Substitutions in a minibinder against ClpS

The target was the bacterial ATP-dependent Clp protease adapter protein ClpS.

Target sequence: MSSTDLDRSPHFTPNTTLDESPESVSKKPSLYDVIMLNDDYTPMDFVTKILQTIFHLSEFDSQQLMMTIHTEGQGHCGTYSFDVANTKILEVKEAAQKEGHPLQCKLNPAESDDE

Starting binder sequence: MEEEEARRVLEKMERQFAKIYERIIRRGGRSERGRRELEELEELMRRFKELVEELLREERRRA

Predicted complex (target, then binder):
């Protein structure tokens, strides 16, 4: 019963198929997309500020992305290593919670066939 | 930013503006919150047009 490190990969749940391949074949993505999700409560200027301060987008790109998040329901904020992407998601969550907003992001494996 | 690209970007943003505007109206655009959201959206669109114009002006100076 070694549950002190819940994030250790050897103890993944059975609904994952991570042990389907040899360990020499890299099936884990090295990069992850951070996707911001739309909601009906977070102010538009807060979203734009987060995109600029946490994801370092220009004001121009931040406004375009904010509008896309609203129209499409989500938008791609950036692509980072697993640890950096998770840090960005936590920063967004903490900033939003501090002001009482439900803004969230999710993490998707990035497609490596995009060169 | 080139003038052709600016036109495309502005057209895209105006379509997105219209979609968001309609959604705010449907959620209760007559409420105080909805009215503030519409005002914020209009201000953001105005600011965006200013940013595009600034980028075009900078491109002309560099050329």
């Amino acid at each position: 019963m070694s549950s002190t490190d819940l994030d250790r990969s050897p103890h993944f749940t059975p609904n994952t198929t991570l042990d389907e391949s040899p360990e020499s074949v890299s099936k884990k993505p090295s990069l992850y997309d951070v996707i911001m999700l739309n909601d009906d409560y977070t102010p538009m200027d807060f979203v734009t500020k987060i995109l600029q301060t946490i994801f370092h987008l220009s004001e121009f790109d931040s406004q375009q992305l904010m509008m896309t998040i609203h129209t499409e329901g989500q938008g791609h904020c950036g692509t980072y290593s697993f640890d950096v992407a998770n840090t960005k998601i936590l920063e967004v969550k903490e900033a939003a919670q501090k002001e009482g907003h439900p803004l969230q992001c999710k993490l998707n494996p990035a497609e490596s066939d995009d060169e | 930013m080139e003038e052709e690209e600016a036109r495309r970007v502005l057209e895209k943003m105006e379509r997105q503006f219209a979609k968001i505007y309609e959604r705010i109206i449907r959620r209760g655009g007559r409420s105080e919150r909805g009215r503030r959201e519409l005002e914020e959206l209009e201000e953001l669109m105005r600011r965006f047009k200013e940013l595009v114009e600034e980028l075009l002006r900078e491109e002309r100076r560099r050329a």

Every structure and effect described here came from computational prediction, and none was measured.

Round 1 examined Leu10→Asn in the binder's first helix, where the leucine made no steady contact with the target. Predicted binding was enhanced, and the variant became the incumbent, the best design so far and the basis for the next substitution. The asparagine made no steady contact either, so the contacts did not explain the gain.

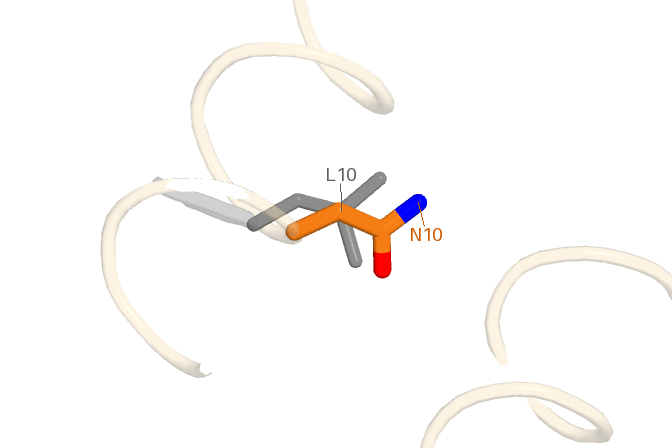
Leu10→Asn, with the old side chain in gray and the new one in orange; target residues, blue in these close-ups, are too distant to appear here. Throughout, dashed lines are the polar contacts of just the one model drawn; the text follows the consensus of the predictions, so the two can differ.

In round 2, Gln16→Ile replaced a first-helix residue that lay against target Met67 and Thr71 and hydrogen-bonded to Thr68. Relative to the incumbent, the modelled interaction was much weaker. Isoleucine kept the packing but not the hydrogen bond, and binder Ile20, Arg27 and Glu40 lost contacts with target Thr71, Asp40 and Met44, respectively. A bulky nonpolar group probably suited the neighboring threonine hydroxyls poorly.

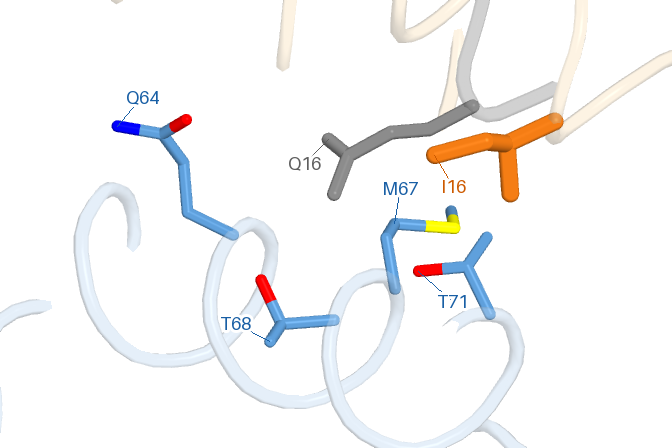
Gln16→Ile, with target Gln64, Met67, Thr68 and Thr71.

Round 3 made Arg33→Phe in the second helix, where the arginine rested on target Tyr41. Predicted binding moved sharply downward. Phenylalanine only grazed the tyrosine, suggesting that a rigid ring could not follow this surface as the long, flexible arginine did.

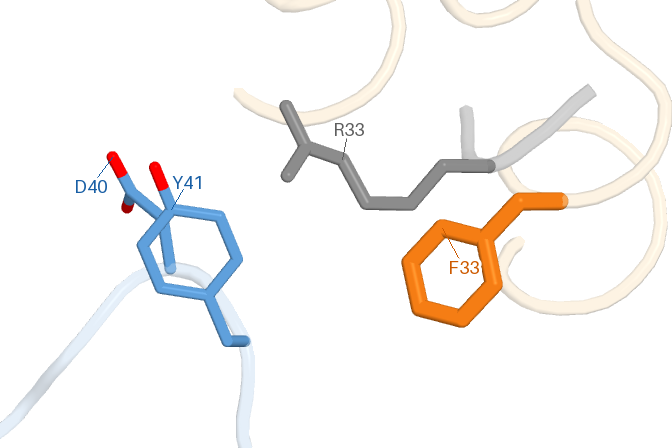
Arg33→Phe, with target Asp40 and Tyr41.

Round 4 examined Gln16→Leu, again replacing the glutamine that touched target Met67, Thr68 and Thr71. Computed binding was greatly diminished. Like isoleucine, leucine packed against Met67 and Thr71 but offered Thr68 no polar partner. With two differently branched side chains faring alike, nonpolar bulk seemed a likelier cause than a particular shape.

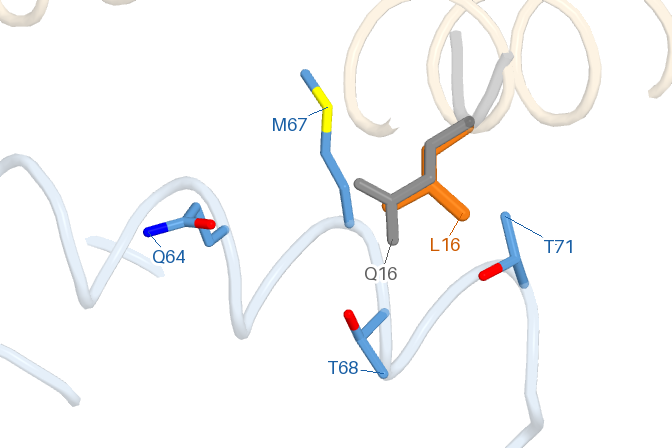
Gln16→Leu, with target Gln64, Met67, Thr68 and Thr71.

In round 5, Phe48→Ile removed a second-helix ring that lay across target Phe60, Gln63 and Gln64. The predicted interaction was weaker than the incumbent's. Of those partners, isoleucine retained only Gln63. Nearby, binder Leu44 traded target Met44 for Gln63, and binder Met45 reached target Met67. These adjustments apparently could not replace the broad aromatic surface.

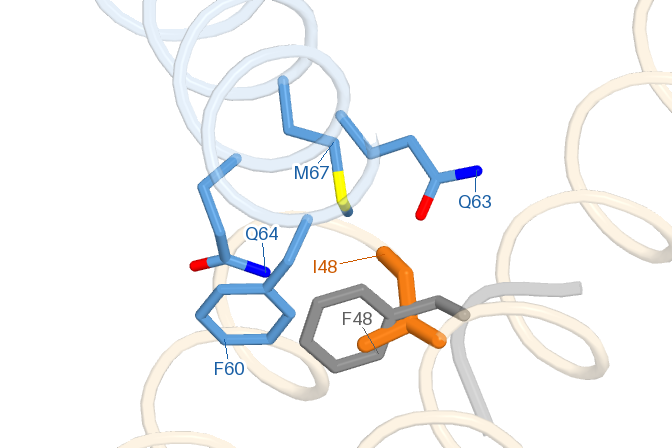
Phe48→Ile, with target Phe60, Gln63, Gln64 and Met67.

Round 6 made Arg23→Ser in the first helix. The arginine hydrogen-bonded to the backbone of target His70 and Thr71 and also leaned on Thr71. Predicted binding moved in neither direction, and the incumbent was retained. Serine had no steady target contact, so the arginine's bonds probably contributed little overall, as can happen when water is an equally good partner.

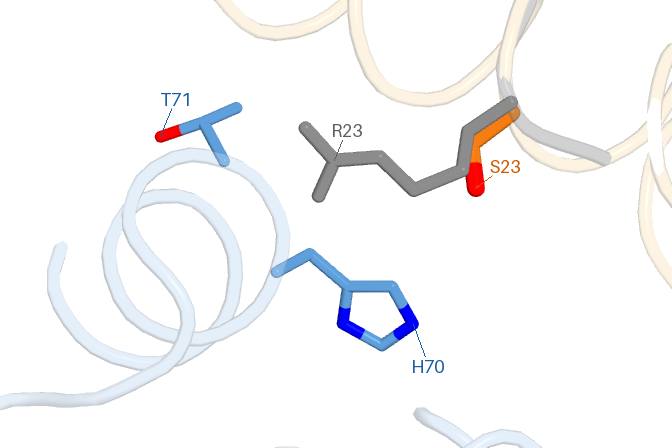
Arg23→Ser, with target His70 and Thr71.

Round 7 examined Leu44→Ile, at a second-helix position that packed against target Met44. Modelled binding was greatly enhanced, and this variant became the incumbent. Isoleucine kept the contact with Met44 and also reached target Met66. Because the two side chains are isomers, the gain probably came from shape: branching closer to the backbone appeared to fit the two methionines better.

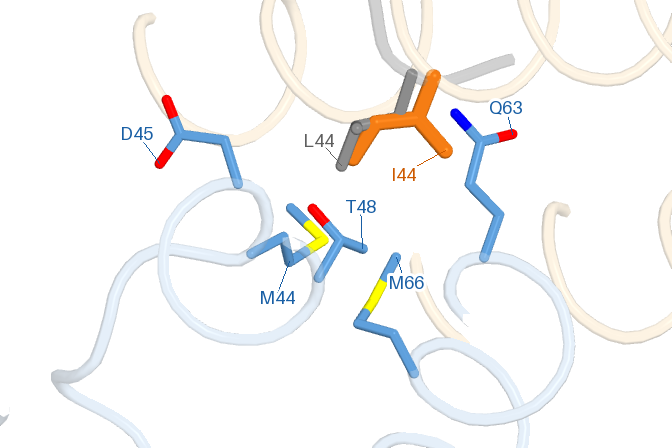
Leu44→Ile, with target Met44, Asp45, Gln63 and Met66 among the residues drawn.

In round 8, Glu37→Lys reversed the charge of a second-helix residue that only brushed target Asp40 and Met44. Compared with the incumbent, the predicted interaction was much weaker. Lysine found no steady partner, and the binder shifted on the target. Binder Arg27 lost its packing on target Asp40, while binder Glu40 lost its packing on target Met44 and its hydrogen bond to the Asp45 backbone. The glutamate may have helped organize the surrounding binder side chains, since its own target contacts were too slight to explain the loss.

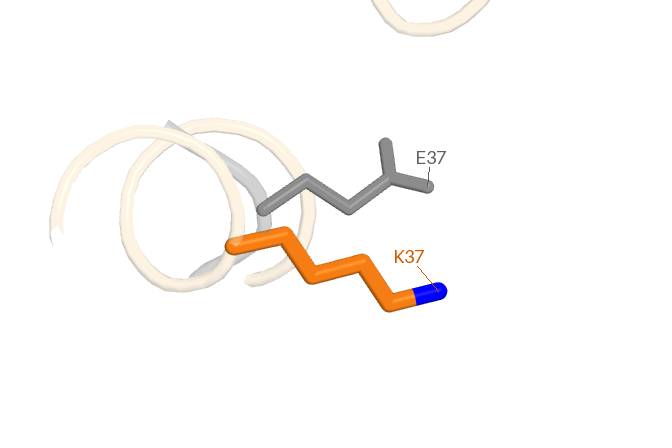
Glu37→Lys, with the old binder laid onto the new pose and no target residue near enough to draw.

Round 9 tried Arg33→Phe on the new incumbent, in which the arginine still rested on target Tyr41. The direction of predicted binding was downward. This time the ring merely skimmed target Asp40. In both backgrounds the Tyr41 packing was lost, consistent with a need for reach and flexibility at this polar edge.

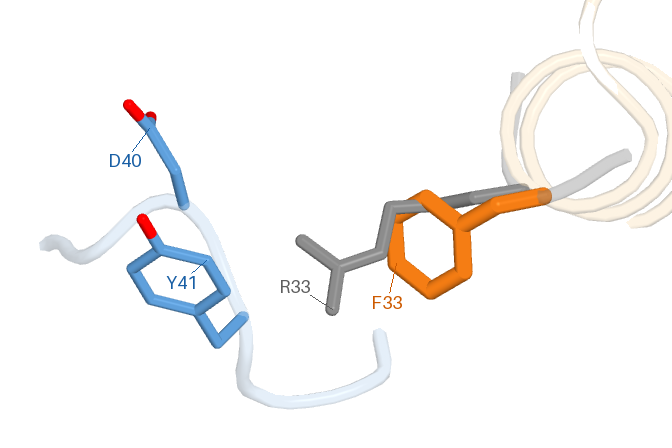
Arg33→Phe in the Ile44 background, with target Asp40 and Tyr41.

Round 10 examined Arg27→Lys in the first helix, where the arginine both packed against target Asp40 and formed a salt bridge with it. Computed binding was essentially unaffected, and the incumbent stayed. Lysine preserved the salt bridge without the packing, suggesting that either positive side chain could serve.

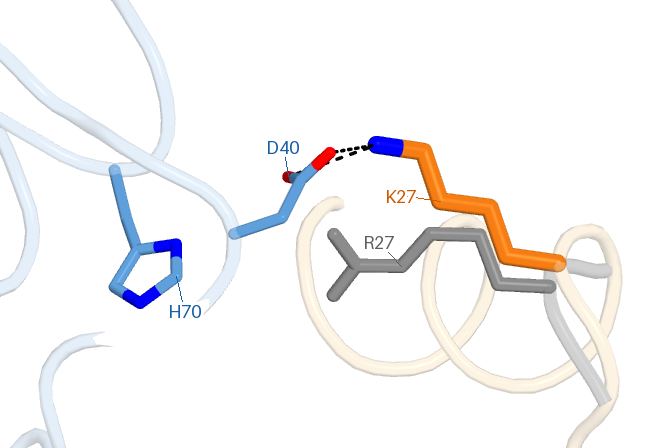
Arg27→Lys, with target Asp40 and His70.

In round 11, Glu37→Trp replaced the glutamate at the fringe of target Asp40 and Met44. The modelled interaction was much weaker than the incumbent's. The variant could not be placed on the target with confidence, so no new contacts could be assigned. Lysine and tryptophan have quite different chemistry, which hinted that losing the glutamate itself was the problem.

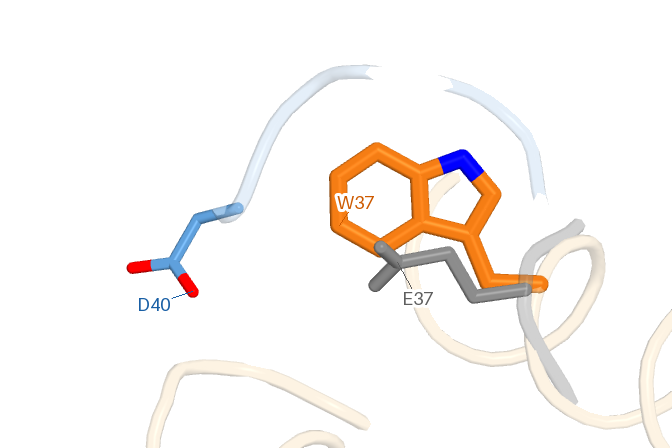
Glu37→Trp, with the variant laid onto the earlier design's pose and target Asp40 drawn.

Round 12 made Phe48→Tyr. The phenylalanine packed against target Phe60, Gln63 and Gln64, and its backbone hydrogen-bonded to Gln63. Predicted binding fell steeply. Tyrosine kept the packing and formed a hydrogen bond to Gln64, but the backbone bond disappeared and binder Met13 lost contact with Gln64. Together with the isoleucine result, this suggested a site closely fitted to phenylalanine, where even an added hydroxyl disturbed the neighbors.

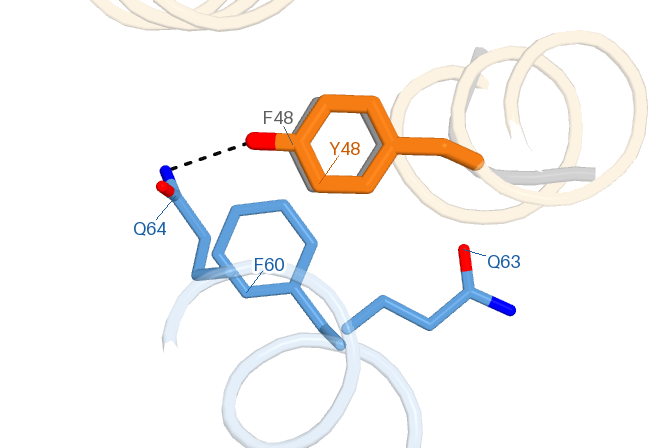
Phe48→Tyr, with target Phe60, Gln63 and Gln64.

Round 13 examined Ile20→Tyr, at a first-helix position nestled against target Met67, His70 and Thr71. Predicted binding was greatly diminished. Tyrosine still touched Met67 and His70, reached target Met44 and hydrogen-bonded to His70, but it left Thr71. Binder Met13 also moved from target Gln64 to Gln63. The ring was probably too large to fit without displacing the surrounding packing.

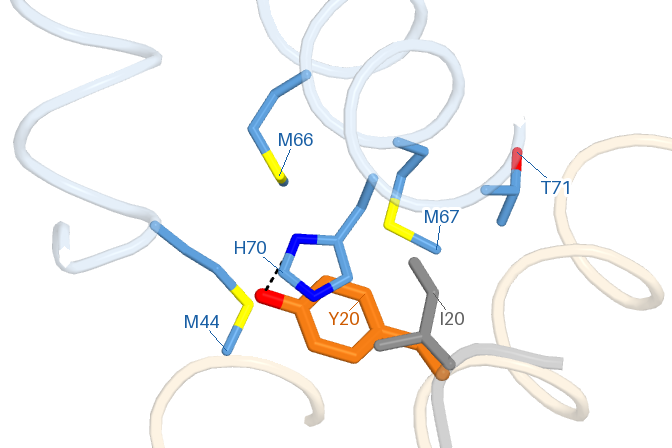
Ile20→Tyr, with target Met44, Met66, Met67, His70 and Thr71.

In round 14, Gln16→Ser shortened the side chain that packed against target Met67 and Thr71 and hydrogen-bonded to Thr68. The modelled interaction was neither clearly stronger nor weaker, and the incumbent was kept. Serine touched only Met67, and binder Val52 lost contact with target Phe60. The Thr68 hydrogen bond was therefore apparently dispensable. Isoleucine and leucine had more likely suffered from placing nonpolar bulk at a partly polar site.

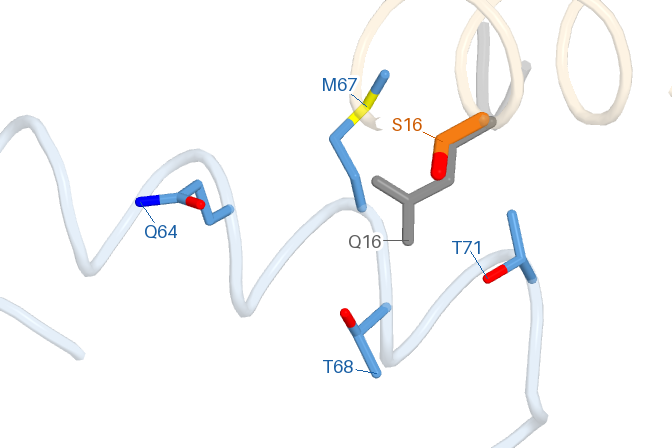
Gln16→Ser, with target Gln64, Met67, Thr68 and Thr71.

Round 15 made Leu55→Tyr in the second helix, where the leucine lay against target Phe60. Computed binding dropped sharply. Tyrosine made no steady target contact, and binder Met1 also lost its hold on Phe60. The larger side chain probably could not fit into the hydrophobic cluster around that ring.

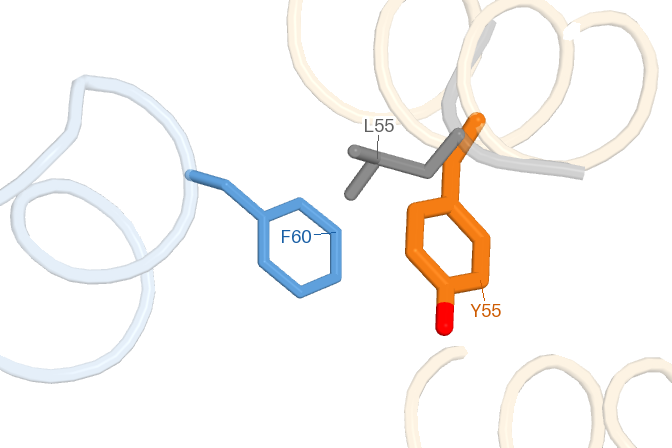
Leu55→Tyr, with target Phe60.

Round 16 examined Glu40→Thr in the second helix. The glutamate packed against target Met44 and Asp45 and hydrogen-bonded to their backbone, but its negative charge lay close to that of Asp45. Predicted binding was enhanced, and the variant became the incumbent. Threonine kept only the packing on Asp45, while binder Ile44 gained a contact with target Gln63. Relief of charge repulsion plausibly outweighed the lost hydrogen bonds.

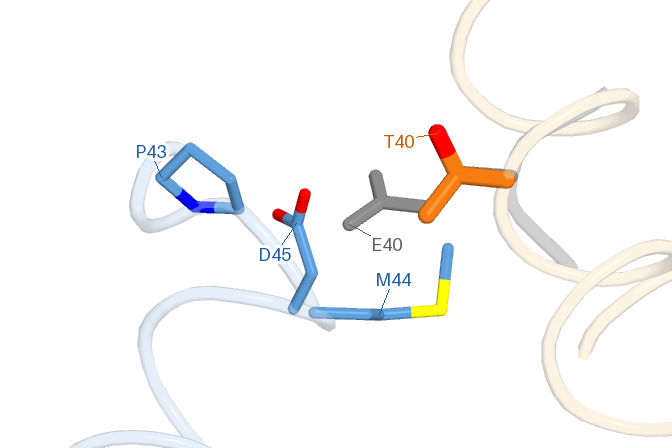
Glu40→Thr, with target Pro43, Met44 and Asp45.

In round 17, Arg27→Lys was tried in the Thr40 background, where the arginine still lay against target Asp40 and formed a salt bridge with it. The predicted interaction was about as strong as that of the incumbent, which was retained. Lysine again kept only the salt bridge, supporting the inference that arginine's extra packing added little.

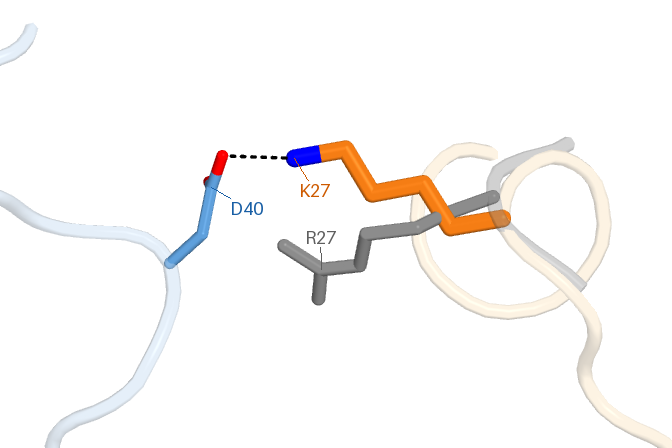
Arg27→Lys in the Thr40 background, with target Asp40.

Round 18 made Glu11→Ala, at a first-helix position with no steady target contact. Computed binding showed no clear movement, and the substitution was not carried forward. Alanine also stayed clear of the target, and this helix-friendly residue presumably left the interface undisturbed.

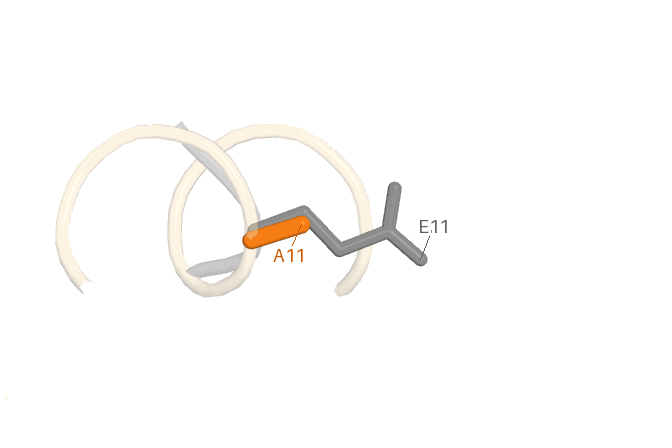
Glu11→Ala, with no target residue near enough to draw.

Round 19 examined Glu43→Arg in the second helix, where the glutamate had no steady partner on the target. Predicted binding was essentially unaffected, so the incumbent stood. Arginine did form a salt bridge with target Asp45, but the cost of restraining a long side chain and displacing water may have offset the attraction.

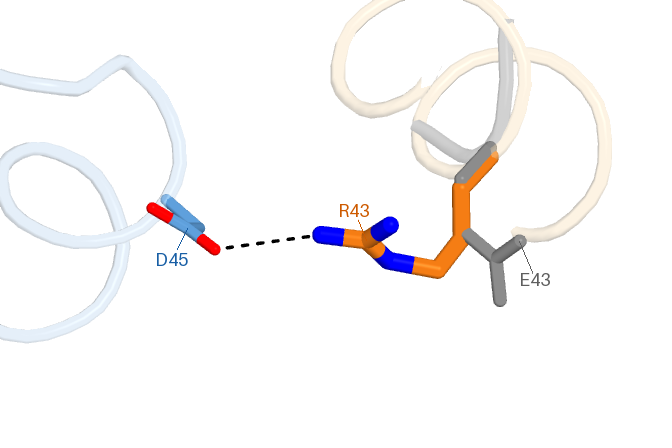
Glu43→Arg, with target Asp45.

The best design overall was the incumbent from round 16, carrying Leu10→Asn, Leu44→Ile and Glu40→Thr. Its interface was modelled with confidence, and its predicted binding was far better than that of the starting design.

Final binder sequence: MEEEEARRVNEKMERQFAKIYERIIRRGGRSERGRRELETLEEIMRRFKELVEELLREERRRA

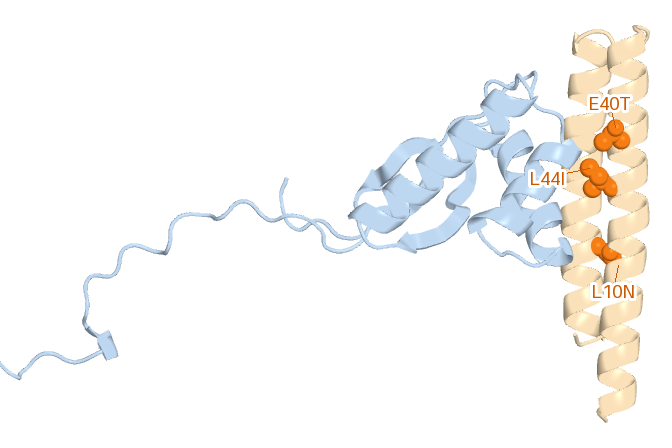
The final complex, with the target in pale blue, the binder in pale orange and the side chains that differ from the start as orange spheres.

Taken together, the predictions favored closely fitted hydrophobic side chains at the center of the interface. Target Phe60 was surrounded by binder Met1, Val9, Phe48, Leu51, Val52 and Leu55, with phenylalanine preferred at position 48 and leucine at 55. Target Met44, Met66 and Met67 formed a second patch, covered by binder Met13, Ile20, Leu41 and Ile44. Isoleucine was preferred to leucine at position 44 and to tyrosine at 20. The binder residues at 1, 9, 13, 41, 51 and 52 were never varied, so their roles rested on modelled contacts alone.

Around these patches, the predictions favored polar side chains on the binder: glutamine or serine at position 16 near target Thr68, arginine or lysine at 27 opposite target Asp40, and neutral threonine at 40 beside target Asp45. They also favored keeping binder Arg33 and Glu37 and placing asparagine at 10, although none of these made a steady target contact in the final model. Binder positions 11, 23 and 43 tolerated the changes tried.

The choices to avoid, according to the predictions, were tyrosine at binder positions 20, 48 and 55, isoleucine at 48, nonpolar bulk at 16, phenylalanine at 33, lysine or tryptophan at 37, and a negative charge at 40. A new hydrogen bond or salt bridge was not enough to improve predicted binding, and the clearest gain came from a small change in hydrophobic shape.